Mutating a minibinder against a Glaciecola YraN protein

The target is a YraN family protein from an unclassified Glaciecola, or possibly one domain of it.

Target sequence: MLSNQYLASNRGYTAEQKAKSYLEQHSLVFIEQNFKSKVSEIDLIMRDQEQLVFVEVKFRKNASHGSAAEQFTKSKRNKLEKAIYYYLLKNKLNAFHTSFRIDVVAIDAEKVNWIKNV

Starting binder, 71 residues: MRRRRRRLARLARLEREAQEALELFLRFMEDDADDDEDYEDWYRQADKAFDDYLSEFRKARRARREERRAR

Predicted complex (target, then binder):
């Protein structure tokens, strides 16, 4: 019903939608986007069969260089991890019995680079 | 038999304790009101609660692995 509250182009909406569509084409199921917490935001939450996939969507600053995985610092990973555990608790999911991973999707114009299990 | 039951009971206790620590972390993440002037202090406490959770979680996970291998 409210799948698109604002279809007008704003705020990186296109890149996140592109990542979402790309992952759906690869058989991932969409769960939620833009889950916010005080420590970090989770861009996309998907499901790969029984495994939750928390996705960081990156825009490459320079199309000719750079690796999205190399931009995922230990500090940013720690904050994302806290947000993930907060998400699990909020959804009444037990961390011991919930399989999950973190993926990065780097988008540069029309090219998508999907880096799994970072 | 009785030894396995005791190991399973210990594992359940450790998992319950880790879950309780995680719920404390959740309360920090949800409980803070508006723009508290002590945001850095709140963040430090939330970070500590999360680290405590990780410590308990690792204990429980290690015990779970030992249970599987003891079979």
């Amino acid at each position: 019903m409210l799948s698109n509250q604002y279809l007008a182009s704003n705020r990186g909406y296109t890149a996140e939608q592109k990542a979402k569509s790309y992952l759906e084409q690869h058989s991932l199921v969409f769960i939620e986007q833009n889950f916010k917490s005080k420590v970090s935001e989770i861009d996309l939450i998907m499901r790969d069969q029984e495994q939750l996939v928390f996705v960081e969507v990156k825009f490459r600053k320079n199309a000719s260089h750079g690796s999205a995985a190399e931009q995922f610092t230990k500090s940013k990973r720690n904050k994302l991890e806290k947000a993930i555990y907060y998400y699990l608790l909020k959804n009444k999911l037990n961390a011991f019995h919930t399989s999950f991973r973190i993926d990065v999707v780097a988008i540069d114009a029309e090219k998508v680079n999907w880096i799994k299990n970072v | 038999m009785r030894r396995r039951r005791r190991r399973l009971a210990r594992l359940a206790r450790l998992e319950r304790e880790a879950q309780e620590a995680l719920e404390l972390f959740l309360r920090f993440m949800e409980d803070d009101a508006d723009d508290d002037e002590d945001y850095e202090d709140w963040y430090r406490q939330a970070d500590k609660a999360f680290d405590d959770y990780l410590s308990e979680f690792r204990k429980a996970r290690r015990a779970r692995r030992e249970e599987r291998r003891a079979r």

The site combines a helical stretch of the target, from Asn78 to Lys90, with loop residues Ser37 to Val39 and Ala95 to His97. All structures and binding effects here are computed by a model, not measured. Each variant is compared with the template, the best design so far. The first template is the starting binder, whose two helices have no reliable placement on the target.

1. Q: What does Glu15Leu/Gln45Arg do? A: It is predicted to bind worse. The binder trades an acid for a hydrophobic side chain in helix 1 and gains a positive charge in helix 2. Neither design docks convincingly, so contacts cannot explain the difference.

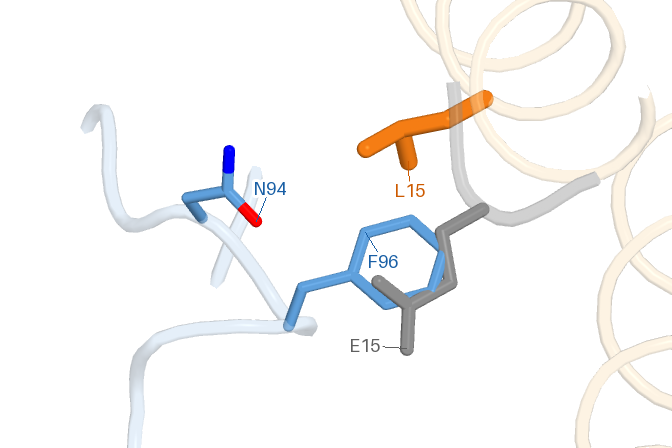
Glu15Leu near target Asn94 and Phe96 in superimposed designs, with the old side chain gray, the new one orange and target residues blue. These views use one predicted model apiece and draw its polar contacts as dashes; a bond that most other predictions lack is treated as absent in the text.

2. Q: How does Asp47Ser/Phe50Lys fare? A: Predicted affinity falls. Helix 2 loses an acid and an aromatic ring, which may suit a site bearing lysines and tyrosines poorly. The binder still has no dependable placement to check this against.

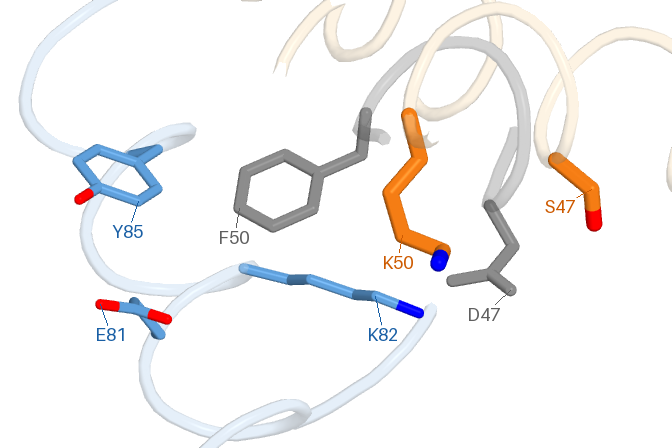
Asp47Ser/Phe50Lys with target Glu81, Lys82 and Tyr85.

3. Q: What about Phe25Tyr/Tyr53Phe, which moves a hydroxyl from helix 2 to helix 1? A: The pair is predicted to strengthen binding, and it becomes the template. A defined complex now emerges. Binder Tyr25 lies against target Lys82 and hydrogen-bonds to its backbone, while binder Phe53 rests on target Tyr85. Plausibly one position benefits from a polar tip and the other from a plain ring, but their contributions cannot be separated.

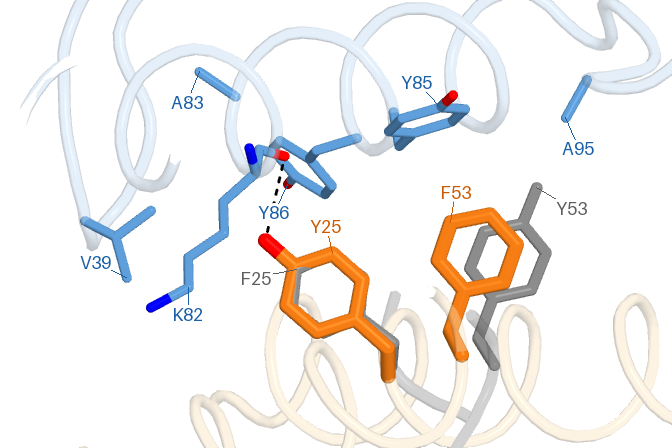
Phe25Tyr/Tyr53Phe with target residues including Lys82, Tyr85 and Tyr86.

4. Q: What follows from Glu30Trp/Ala60Lys? A: This variant is computed to be unfavorable. In the template, Glu30 in helix 1 leans on target Tyr86, and Ala60 in helix 2 meets target Phe96. With both enlarged, the binder's placement becomes uncertain. Either the bulky ring or the long, charged lysine could be a poor fit.

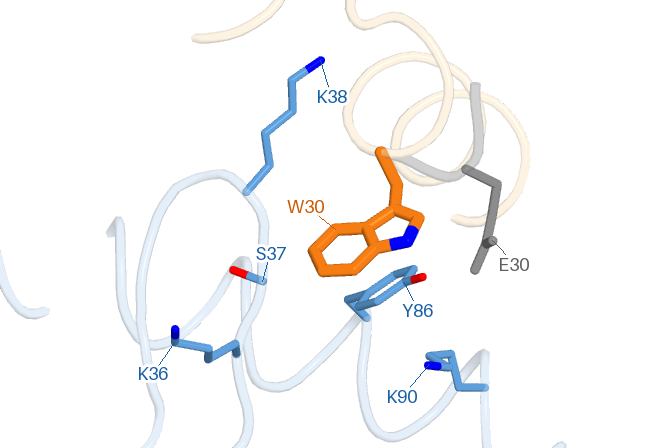
Glu30Trp with target Lys38, Tyr86 and Lys90.

5. Q: And Leu22Tyr on its own? A: The calculation disfavors it. Leu22, in the binder's first helix, makes a hydrophobic contact with target Leu89, and the tyrosine version has no well-defined docking. A larger, more rigid side chain with a polar tip probably fits this spot less well.

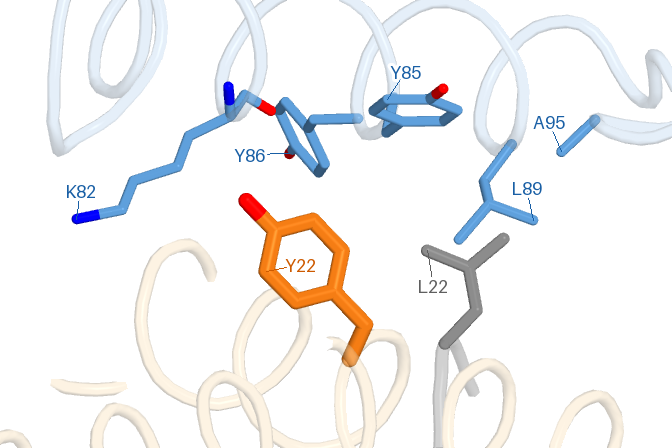
Leu22Tyr with target Tyr85, Tyr86 and Leu89, the two designs superimposed.

6. Q: What is the effect of Ala18Met/Leu26Val in helix 1? A: Predicted affinity drops sharply. The template sets Ala18 against target Phe96 and Leu26 against target Tyr86 and Leu89, whereas the variant cannot be placed reliably. Methionine might crowd the ring, or valine might fall short of its partners. This pair alone cannot say which.

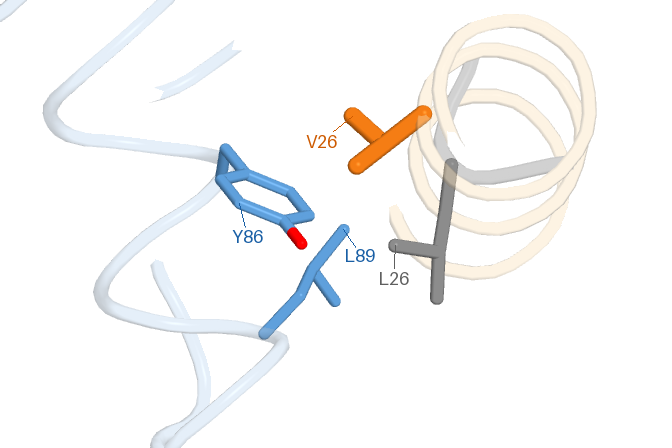
Leu26Val with target Tyr86 and Leu89.

7. Q: How does Glu15Gln/Phe50Gln compare? A: It is predicted to bind much worse. Before the change, binder Glu15 touches target Phe96, and binder Phe50 spans target Glu81, Lys82 and Tyr85. Afterwards no clear binding mode remains. Losing the broad ring seems the likelier cause, since glutamine roughly preserves glutamate's shape, but neither mutation is tested alone.

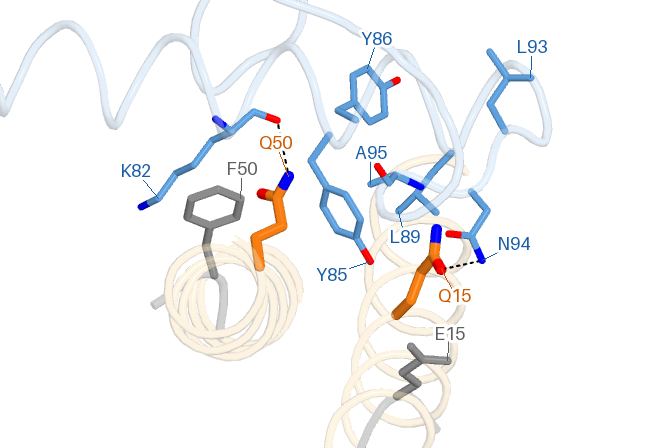
Glu15Gln/Phe50Gln with target residues including Lys82, Tyr85 and Ala95.

8. Q: What happens with Ala18Pro/Leu22Arg? A: The calculation strongly disfavors it. These helix 1 positions normally meet target Phe96 and Leu89, respectively, and the variant has no trustworthy docking. Proline tends to break a helix, and arginine brings charge to a hydrophobic contact, so either could be responsible.

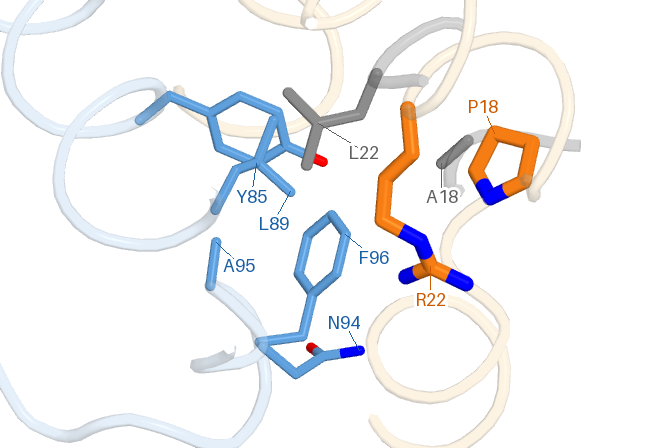
Ala18Pro/Leu22Arg with target Tyr85, Leu89 and Phe96.

9. Q: What does Ala46Val do in helix 2? A: Predicted affinity rises substantially, and this variant is the new template. Ala46 has no consistent target contact, and valine only grazes target Val39 and Lys82. More changes nearby: binder Tyr39 hydrogen-bonds to the backbone of target Lys38, binder Tyr43 hydrogen-bonds to target Lys82, and binder Asp47 settles against that same lysine. The added bulk may help by seating its neighbors.

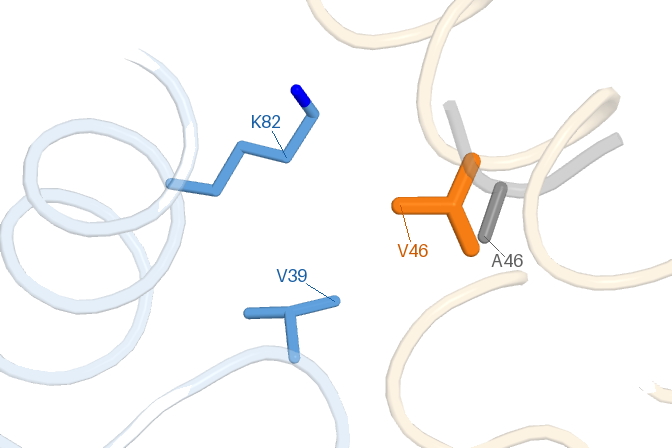
Ala46Val with target Val39 and Lys82.

10. Q: What comes of shortening two helix 1 side chains with Leu26Val/Glu30Asp? A: The combination is computed to be favorable and is carried forward. Val26 keeps leucine's contacts with target Tyr86 and Leu89. Where Glu30 only brushed target Lys38 and Tyr86, Asp30 sits against Tyr86, hydrogen-bonds to it and forms a salt bridge with target Lys90. Binder Glu23 and Phe57 gain contacts with target Leu89 and Tyr85, respectively. The backbone of binder Met29 hydrogen-bonds to target Lys38, while binder Tyr39 loses its bond there. The shorter acid looks well placed, though the credit belongs to the pair. Since valine is tolerated here, Ala18Met becomes the likelier culprit in variant 6.

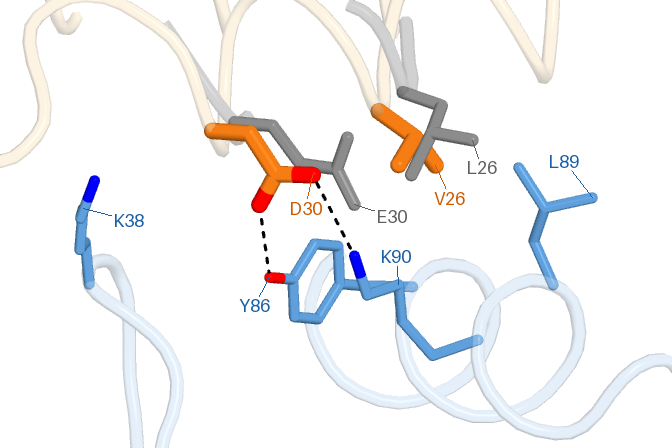
Leu26Val/Glu30Asp with target Lys38, Tyr86, Leu89 and Lys90.

11. Q: Where does Tyr25Glu/Asp47Gly lead? A: It is predicted to weaken binding greatly. Binder Tyr25 covers target Lys82 and Tyr86 and bonds to the lysine's backbone, whereas glutamate offers only a hydrogen bond to Tyr86. Glycine gives up Asp47's packing and salt bridge with target Lys82. The binder shifts, making some new contacts but parting Ala18, Glu23 and Val26 from target Phe96, Leu89 and Tyr86, respectively. Releasing Lys82 from both helices may explain the slide.

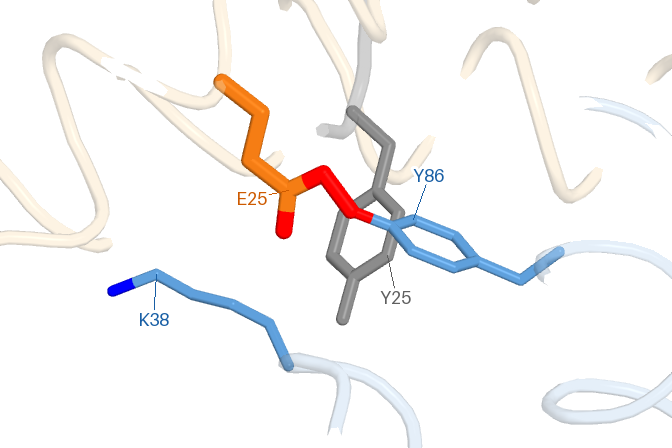
Tyr25Glu with target Lys38 and Tyr86, the two designs superimposed.

12. Q: What about Arg71Gln at the binder's C-terminus? A: Predicted affinity is essentially unchanged, so the template stays. Neither side chain has a lasting contact with the target, which probably explains why removing the charge matters so little.

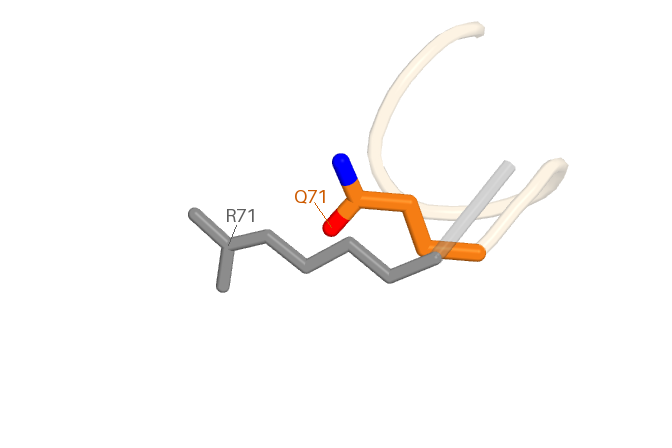
Arg71Gln, with no target residue near enough to draw.

13. Q: And Glu23Arg/Arg71Gln? A: The calculation finds little difference. Glu23 in helix 1 lies against target Leu89, which arginine only skims, and binder position 71 remains out of contact. Leucine has no charge to pair with, so the reversal at position 23 may cost little.

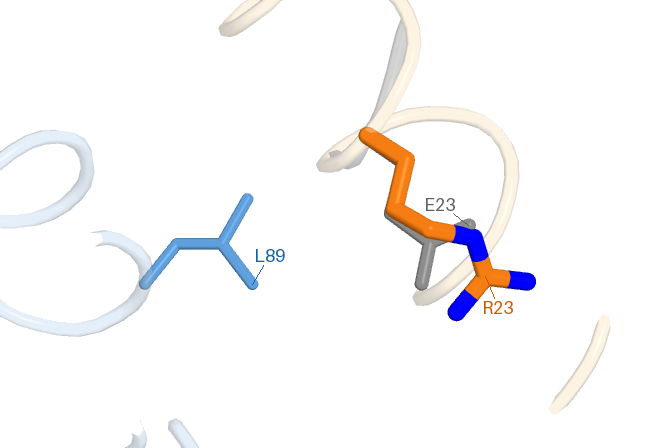
Glu23Arg with target Leu89.

14. Q: How does Ala33Val/Asp47Asn perform? A: It is predicted to bind about as well, and is not adopted. Position 33, in the binder's connecting loop, stays clear of the target. Asn47 replaces aspartate's packing and salt bridge with a hydrogen bond to target Lys82, and binder Tyr43 loses its own bond to that lysine. A neutral polar partner seems sufficient at position 47.

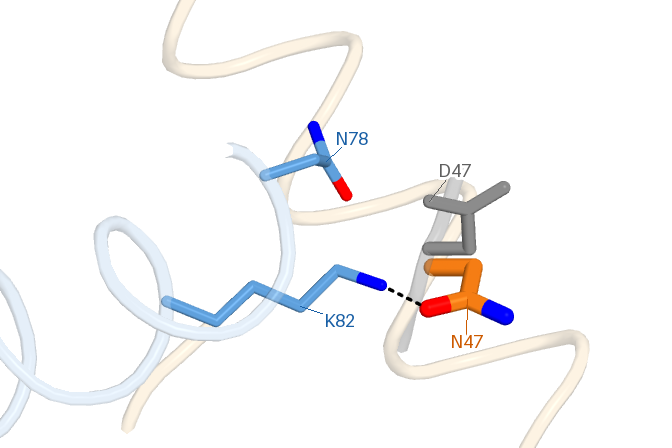
Asp47Asn with target Asn78 and Lys82.

15. Q: What is the result of Tyr25Ala/Phe57Ile? A: It is computed to be highly unfavorable. Ala25 loses all of tyrosine's contacts with target Lys82 and Tyr86, while Ile57 still reaches target Tyr85, Ala95 and Phe96. Helix 2 also readjusts: Phe50 leaves target Glu81 and Tyr85, Leu54 meets Tyr85, and Arg61 trades target Phe96 for hydrogen bonds to Tyr85 and the Ala95 backbone. The missing tyrosine is the leading suspect, although isoleucine may contribute.

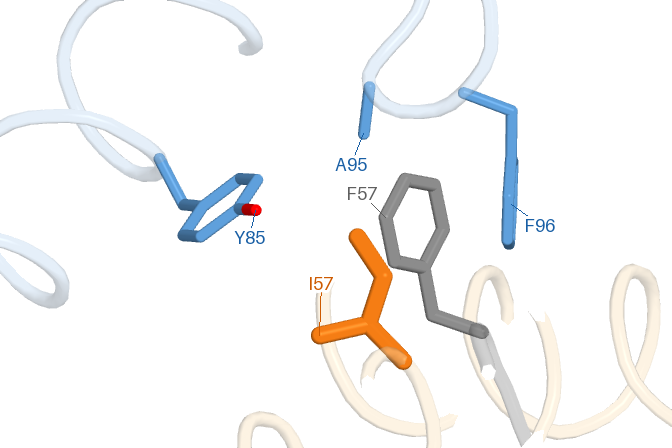
Phe57Ile with target Tyr85, Ala95 and Phe96.

16. Q: What does Glu23Arg do alone? A: Predicted affinity holds about level, and the template is kept. The binder's contact with target Leu89 again becomes glancing at this position. Together with variant 13, this suggests that either charge is acceptable here.

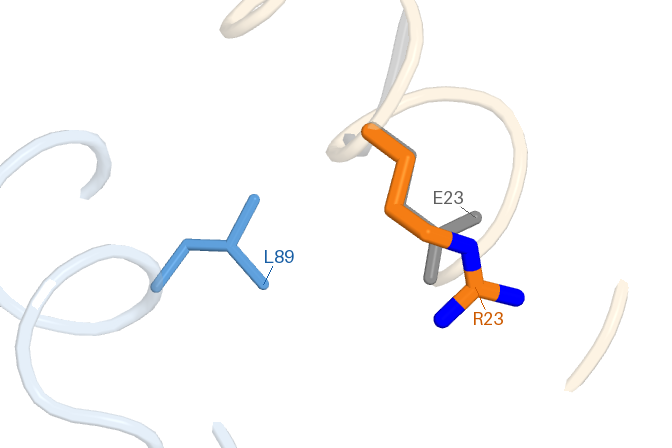
Glu23Arg by itself, with target Leu89.

17. Q: How does Ala18Val/Asp36Ala turn out? A: It is predicted to bind far worse. Binder Ala18 sits against target Phe96, loop residue Asp36 has no regular target contact, and the variant lacks a reliable placement. Valine may be too bulky beside the ring, as methionine may have been, though an indirect effect of the loop mutation is possible.

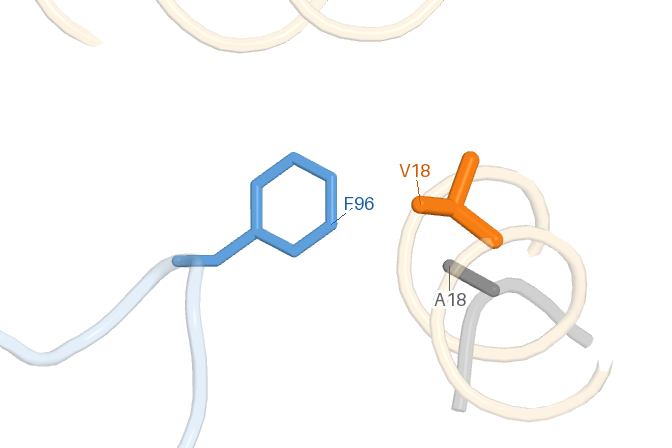
Ala18Val with target Phe96.

The best design overall is variant 10, which carries Phe25Tyr/Leu26Val/Glu30Asp/Ala46Val/Tyr53Phe. It is predicted to bind far better than the starting binder, with a well-defined modelled interface.

Final sequence: MRRRRRRLARLARLEREAQEALELYVRFMDDDADDDEDYEDWYRQVDKAFDDFLSEFRKARRARREERRAR

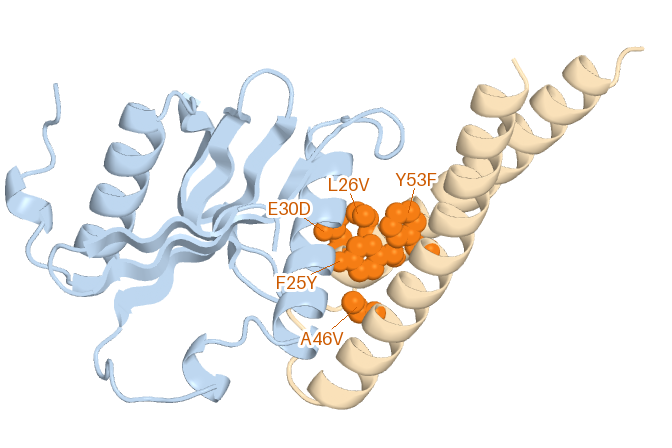
The final complex, with the target pale blue, the binder pale orange and side chains that differ from the start as orange spheres.

So what does this target want? The predictions favor a binder that surrounds target Lys82 with rings and polar partners: Tyr25, Phe50, Tyr43 and an aspartate or asparagine at 47. Valine at binder position 46 is clearly preferred to alanine, and binder Met29 and Trp42 cover the target's Lys38 and Val39 loop.

Along the target helix, they favor hydrophobic side chains: binder Leu22, Phe53 and Phe57 on Tyr85, and Leu22 and Val26 on Leu89. A short acid at binder position 30 can engage both target Tyr86 and Lys90. Target Phe96 is met by binder Glu15, Ala18, Ala60 and Arg61, and the two alanines appear best left small.

The calculations argue against tyrosine at binder position 22. With less certainty, because those mutations come in pairs, they also disfavor replacing Ala18, removing the ring at 25 or 50, or adding bulk at 30 and 60. Binder positions 23, 33 and 71 tolerate the substitutions tried, with no predicted gain.